# Nanobody mutations against the Nlp regulator

A phenylalanine is the only aromatic residue in a largely helical patch of Nlp, a putative transcriptional regulator from Hyphomicrobiales. Nlp is the target here, and the binder is a 126-residue nanobody.

Target sequence, possibly one domain of the protein: MAKPQKWDRHAILGELRRRGMTLTRLAELNNVSPGGFRTIWTRPNSNSESIIAAFLEVPVETLFPDRYPKSRSTVLAPEFLDAKTKAAA

Starting nanobody: EVQLVESGGGVVQPGGSLRLSCAASGFTSSGGILYWYRQAAGIERELIASIYGSDFTNYVDSVKGRFTISRDNSENTMYLQMNSLRAEDTGLYYCAKINKRLARIAGLRPRELLVWGQGTLVTVSS

Predicted structure:
């Protein structure tokens, strides 16, 4: 198992490349815009994230932990009043 | 040694339904993405739907709400339920899978990475 301990941008791109895949090839295989795929690092897109997760066979929450399940967010204030948010405690 | 066999095609009236099957042999389908493509006369094959596991599905806009892709991993079978069929859905329907061994070969184009079935014909006519 050569999976990284942390899935950041470089780890995701590196694992894709190790498997012979690129974001462009994966986008073309799935009929999605390569441009929309390349911006995934700054603009969340659940469709693109799911496609990458499916190819890598890794849960999307594991690949993008800051985007799923949206538990870590400064915009959760209205619905966030749970005891799990340690910074707000 | 991966083989994909489509079935379930036929002639149906507009508004009708068909259920296509894709039987896979020579591999387990649990870890990979499976695709449905279609090809109308005079047009290149086009992706219409994909599935990973049982939960992650994607559809092109032209089939959203009418087609449902699903998978039975215990039988190595993928399905495409097609409802509210229209004349524009007429074509040859293929299932496909990425061959991960081919993906490691530099220089292959994306479609060259796919293993294809033989296709099953769907005709929607009144």

All structures come from modelling, and their effects on binding are computed rather than measured. Numbering runs sequentially along each chain, not by an antibody scheme. Each mutant is built from and compared with the reference, the best design so far.

## I33->Y and Y52->R

With I33->Y in CDR1 and Y52->R in CDR2, the binder may well bind the target less avidly. Neither the starting design nor this mutant settles into a reliable pose, so contacts cannot explain the difference. Both mutations are dropped.

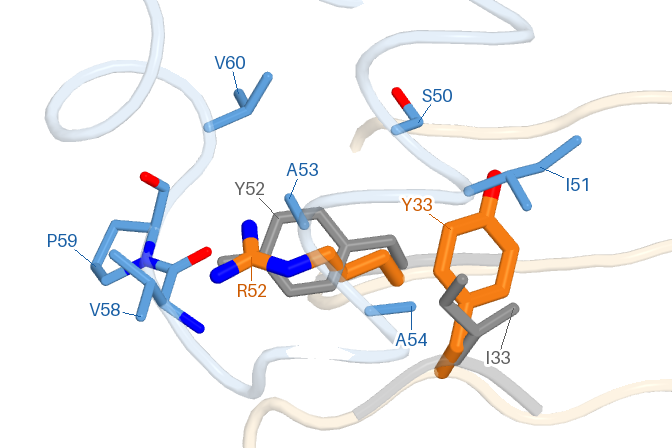
I33->Y and Y52->R near target S50, A54 and V58, with the old binder laid onto the new pose (old side chains gray, new orange, target residues blue). These views use one predicted model apiece and draw its polar contacts as dashes; the description keeps to bonds found in a majority of the models.

## F56->I

Carrying F56->I in CDR2, the binder is predicted to form a stronger interaction than the reference does. A credible pose emerges, with I56 resting against target S50. The smaller, branched side chain may fit this helix more easily than a ring. This mutant becomes the reference.

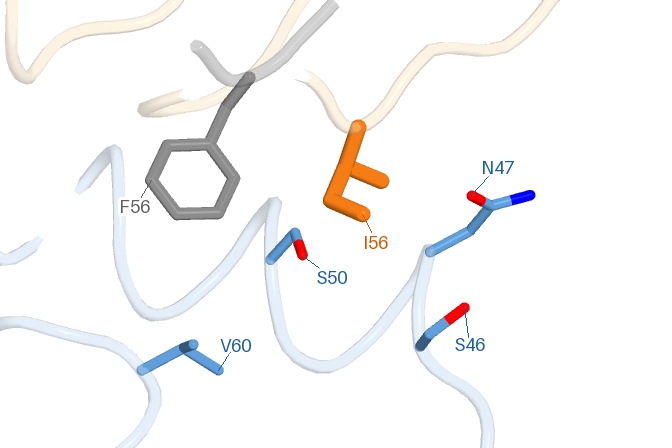
F56->I beside target S46, N47, S50 and V60.

## I33->T

The prediction for I33->T is that the binder binds worse. I33 sits against target A54 and F55, whereas threonine only grazes A54. A shorter, more polar side chain probably covers this hydrophobic patch less well. I33 stays.

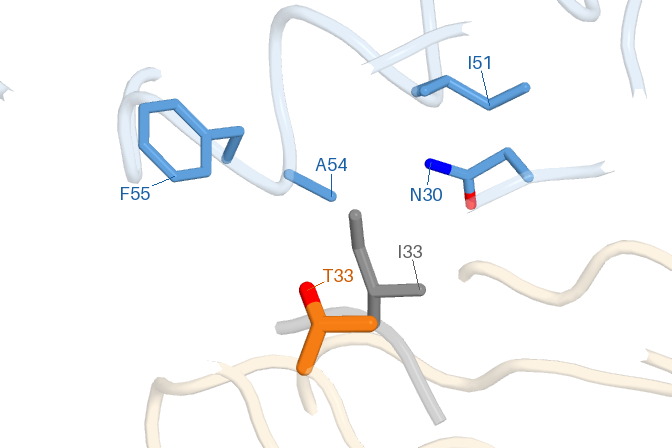
I33->T with target N30, I51, A54 and F55.

## Y52->W and L113->D

As a result of Y52->W and the CDR3 mutation L113->D, predicted affinity falls sharply. In the reference, Y52 hydrogen-bonds to target N30 and lies against N30, S50 and I51, while binder L113 leans on target R25. The mutant cannot be placed reliably. Either change could be responsible, and neither is kept.

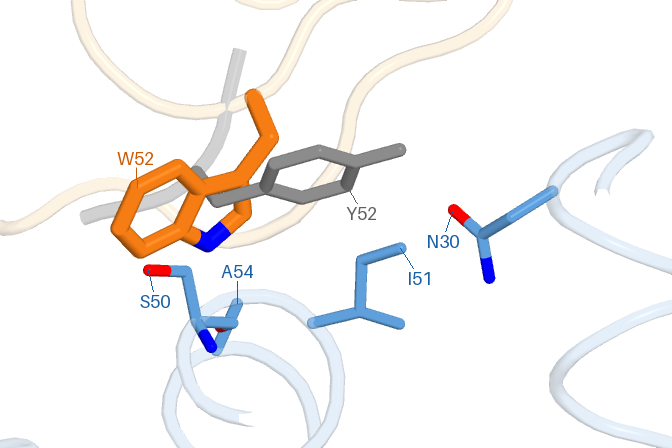
Y52->W with target N30, S50, I51 and A54.

## Y35->N and Y52->I

With Y35->N in CDR1 and Y52->I, the binder is expected to bind less avidly. Both tyrosines hydrogen-bond to target N30 and pack against it, and without them the pose becomes uncertain. The shorter replacements plausibly cannot engage that asparagine, though their effects are not separated. The reference stands.

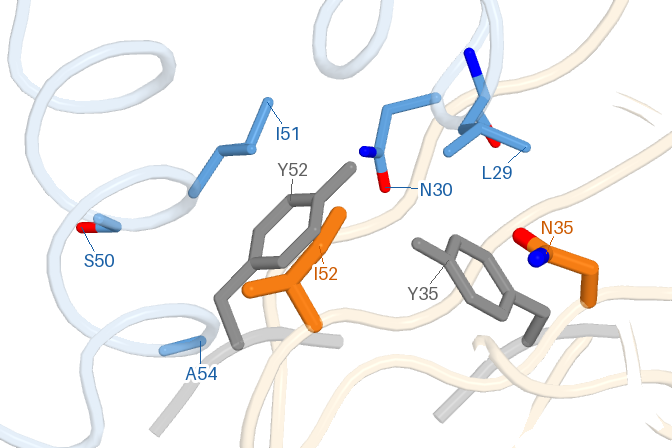
Y35->N and Y52->I around target L29, N30 and I51.

## I105->S and A106->S

Carrying I105->S and A106->S in CDR3, the binder forms a stronger modelled interaction than the reference. I105 only brushes target R25, while A106 and both new serines make no lasting contact. The contacts do not explain the gain, although polar residues may suit an exposed stretch of loop. Both serines are carried forward.

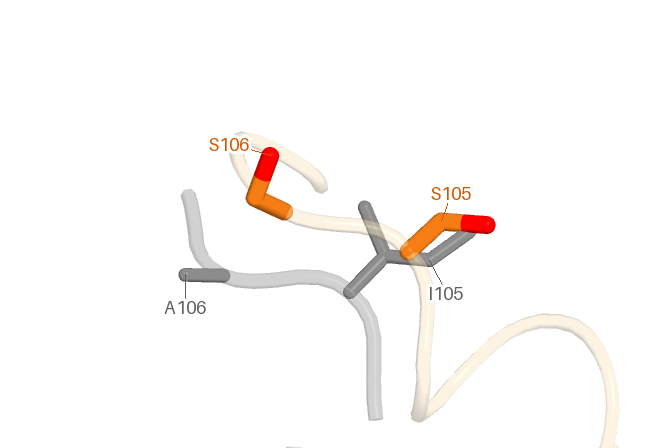
I105->S and A106->S, with the old binder laid onto the new pose and no target residue close enough to draw.

## Y52->W and D55->K

Together, Y52->W and D55->K in CDR2 are predicted to make the binder bind far worse. Y52 hydrogen-bonds to target N30 and contacts I51, binder D55 has no steady partner, and the mutant has no dependable pose. Tryptophan, bulkier and lacking the hydroxyl, is suspect after a second large loss, but it is not tested alone. Both mutations are discarded.

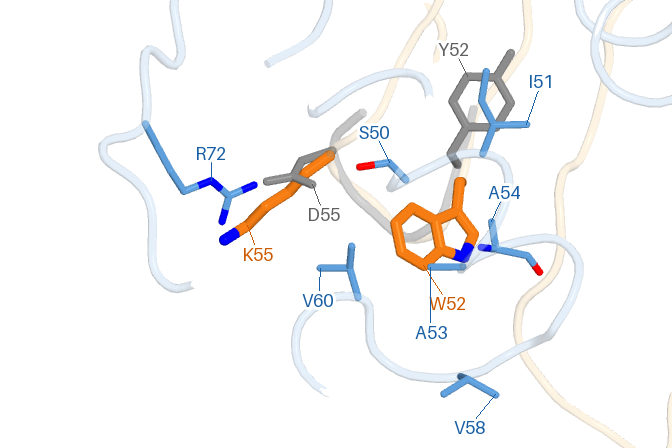
Y52->W and D55->K laid onto the earlier design's pose, near target S50, I51, A54 and R72.

## G31->L and T57->A

As a result of G31->L in CDR1 and T57->A in CDR2, computed affinity increases. G31 scarcely reaches target A54, but leucine lies along the target loop of E57, V58 and P59. Binder S29 also gains contact with target E57, and binder Y52 with target A54. Binder position 57 has no stable contact before or after, so leucine is the likelier contributor, though this is not isolated. The pair enters the reference.

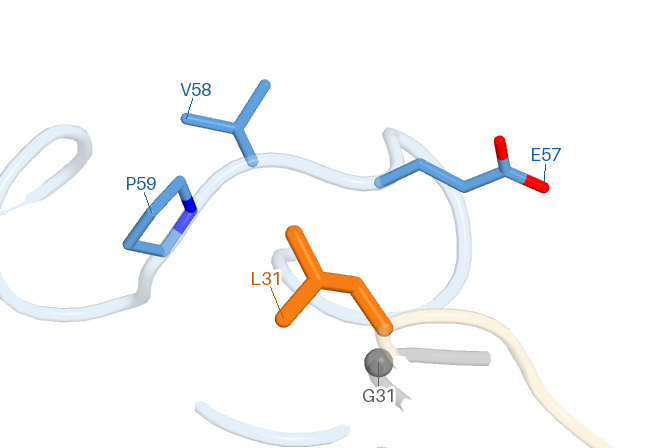
G31->L beside target E57, V58 and P59.

## L31->R

With L31->R, the binder is predicted to bind about as before. Arginine keeps contact with target E57 and P59 but loses V58. Its long aliphatic stem may stand in for leucine, and no salt bridge to E57 is seen. The reference retains L31.

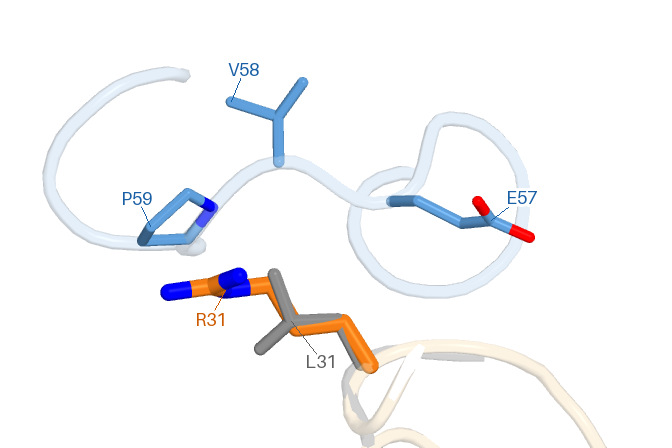
L31->R beside target E57, V58 and P59.

## Y35->T

Carrying Y35->T, the binder forms a far weaker predicted interaction than the reference. Tyrosine's hydrogen bond and packing with target N30 both vanish, and threonine, probably too short, finds no steady partner. A like-charge approach between binder K100 and target R19 also disappears, evidently without compensating. Y35 stays.

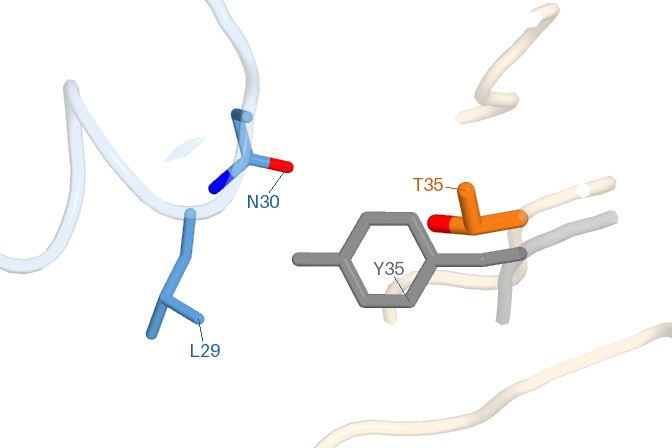
Y35->T with target L29 and N30.

## L31->F

L31->F makes the binder bind worse in the model. Phenylalanine gives up target E57, V58 and P59 and merely skims A54. Binder S29 loses target E57, and binder Y52 leaves target N30 to hydrogen-bond with N47. Binder S106 gains a backbone hydrogen bond to target R25. The rigid ring seems to suit the loop poorly and shift the wider interface, and it is not kept.

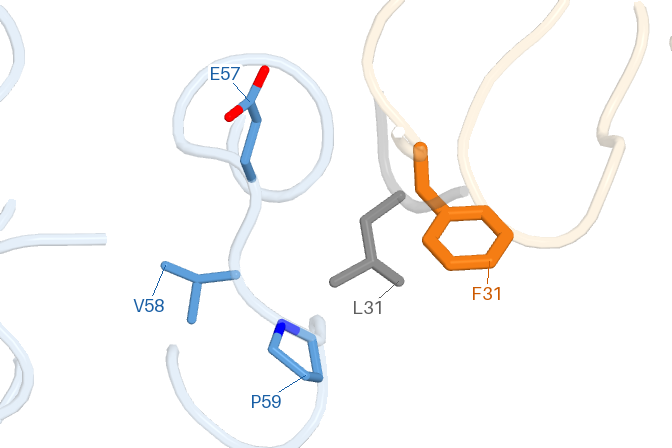
L31->F with target E57, V58 and P59.

## T28->I and L31->R

As a result of T28->I and L31->R in CDR1, predicted affinity rises. R31 now lies against target E57, V58 and P59, as leucine does, and binder K100 is no longer close to target R19. Since L31->R alone is neutral, T28->I appears to make the difference, at least alongside arginine. Its effect is presumably indirect, because neither T28 nor I28 makes a lasting target contact. Both mutations are adopted.

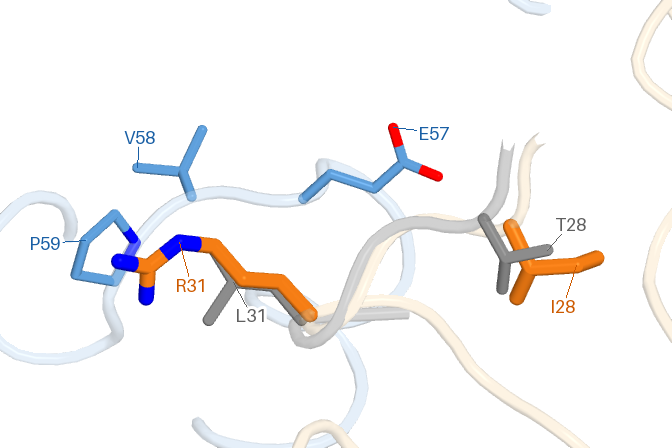
T28->I and L31->R, shown with target E57, V58 and P59.

## S54->D and G107->S

With S54->D in CDR2 and G107->S in CDR3, the binder is expected to bind less avidly. Binder position 54 has no steady contact either way, and S107 adds only a glancing touch on target R25. Elsewhere, binder R31 loses target V58 and P59, and binder Y52 switches its hydrogen bond from target N30 to N47 while picking up S50. These shifts may explain the loss but cannot be assigned to either mutation. Neither is retained.

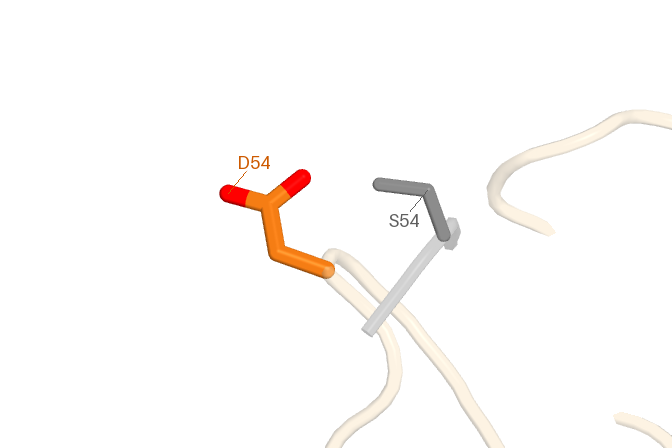
S54->D, with no target residue close enough to draw.

## G32->V and I33->Y

Carrying G32->V and I33->Y in CDR1, the binder forms a much weaker computed interaction than the reference. G32 lightly touches target A54 and E57, and binder I33 covers target A54 and F55. The mutant has no trustworthy pose, perhaps because the added bulk crowds the helix. The reference is unchanged.

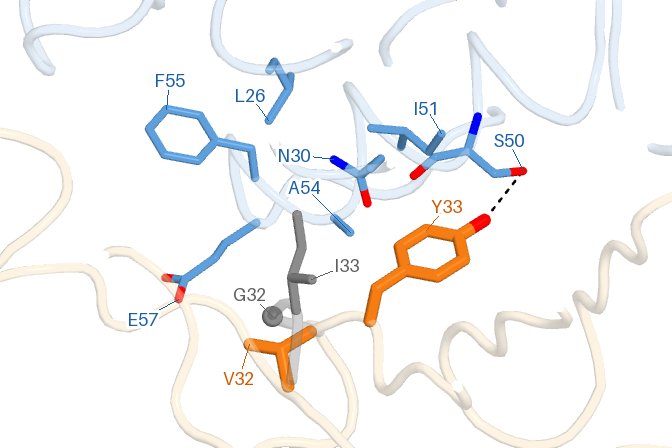
G32->V and I33->Y near target I51, A54, F55 and E57.

## I33->D

I33->D is predicted to make the binder bind far worse. Aspartate keeps target A54 but loses F55, and placing a charge against this nonpolar patch is probably costly. Binder L47 loses target N31, and binder N58 loses its hydrogen bond to target N47. New contacts do not make up for this: binder Y52 meets target S50, and binder K100 meets target F55 and hydrogen-bonds to its backbone. I33 stays.

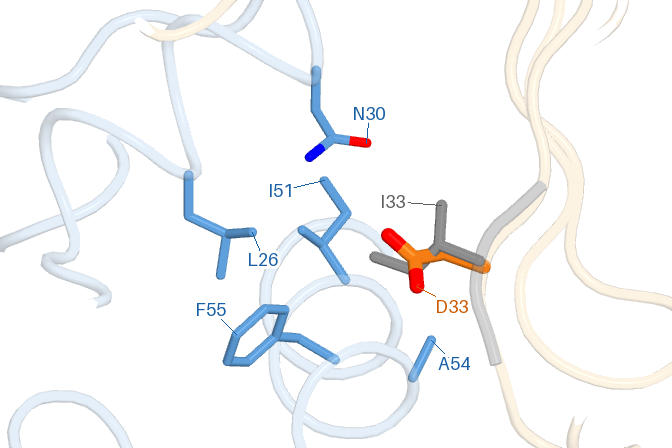
I33->D among target L26, N30, I51, A54 and F55.

## G32->K and A103->K

As a result of G32->K and the CDR3 mutation A103->K, modelled affinity drops steeply. G32 grazes target A54 and E57, and binder A103 grazes target R18, R19 and G20. The mutant's pose is unresolved, so crowding at binder position 32 and repulsion from the target arginines are only possibilities. Both lysines are rejected.

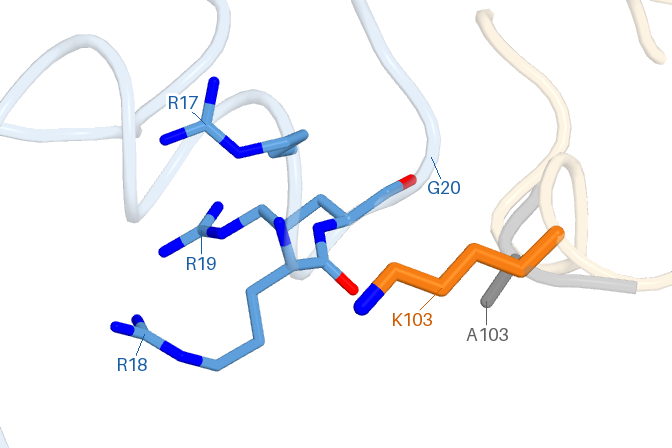
A103->K laid onto the earlier design's pose, near target R17, R18, R19 and G20.

## The final design and what Nlp wants

The best design is the T28->I and L31->R mutant. Relative to the start it carries T28->I, G31->R, F56->I, T57->A, I105->S and A106->S. It is predicted to bind far better, through a confidently modelled interface.

Final sequence: EVQLVESGGGVVQPGGSLRLSCAASGFISSRGILYWYRQAAGIERELIASIYGSDIANYVDSVKGRFTISRDNSENTMYLQMNSLRAEDTGLYYCAKINKRLARSSGLRPRELLVWGQGTLVTVSS

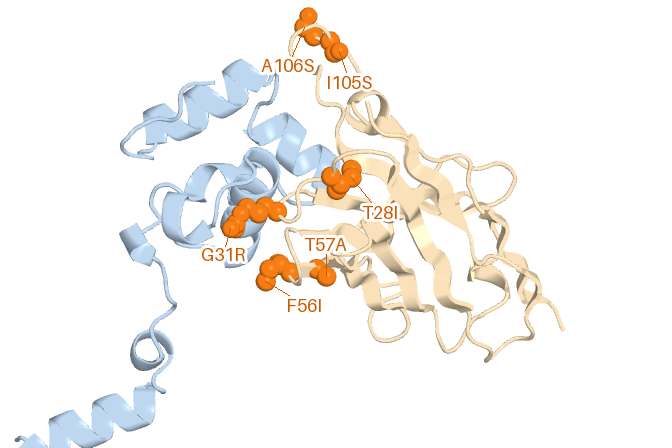
The final complex, with the target pale blue, the binder pale orange and side chains that differ from the start as orange spheres.

The predictions favor hydrophobic cover around target F55, supplied by binder I33, I98 and L102, beside tyrosines at binder positions 35 and 52 that hydrogen-bond to target N30. Single mutations support I33 and Y35, whereas Y52 is only changed in pairs. Binder position 56 prefers isoleucine to phenylalanine against target S50. Binder position 31 suits a flexible chain, leucine or arginine, along target E57 to P59, with binder S29 alongside.

Other modelled contacts are not probed individually. Binder L47 meets target N30 and N31, and binder N58 hydrogen-bonds to target N47. In CDR3, I98, P110 and L114 gather around target L29, while binder L108 and L113 engage target R25.

The predictions argue against polar or charged residues at binder position 33, a short side chain at 35 and phenylalanine at 31. On the less certain evidence of paired mutations, they also disfavor replacing Y52, enlarging G32 and placing a positive charge near target R18 and R19.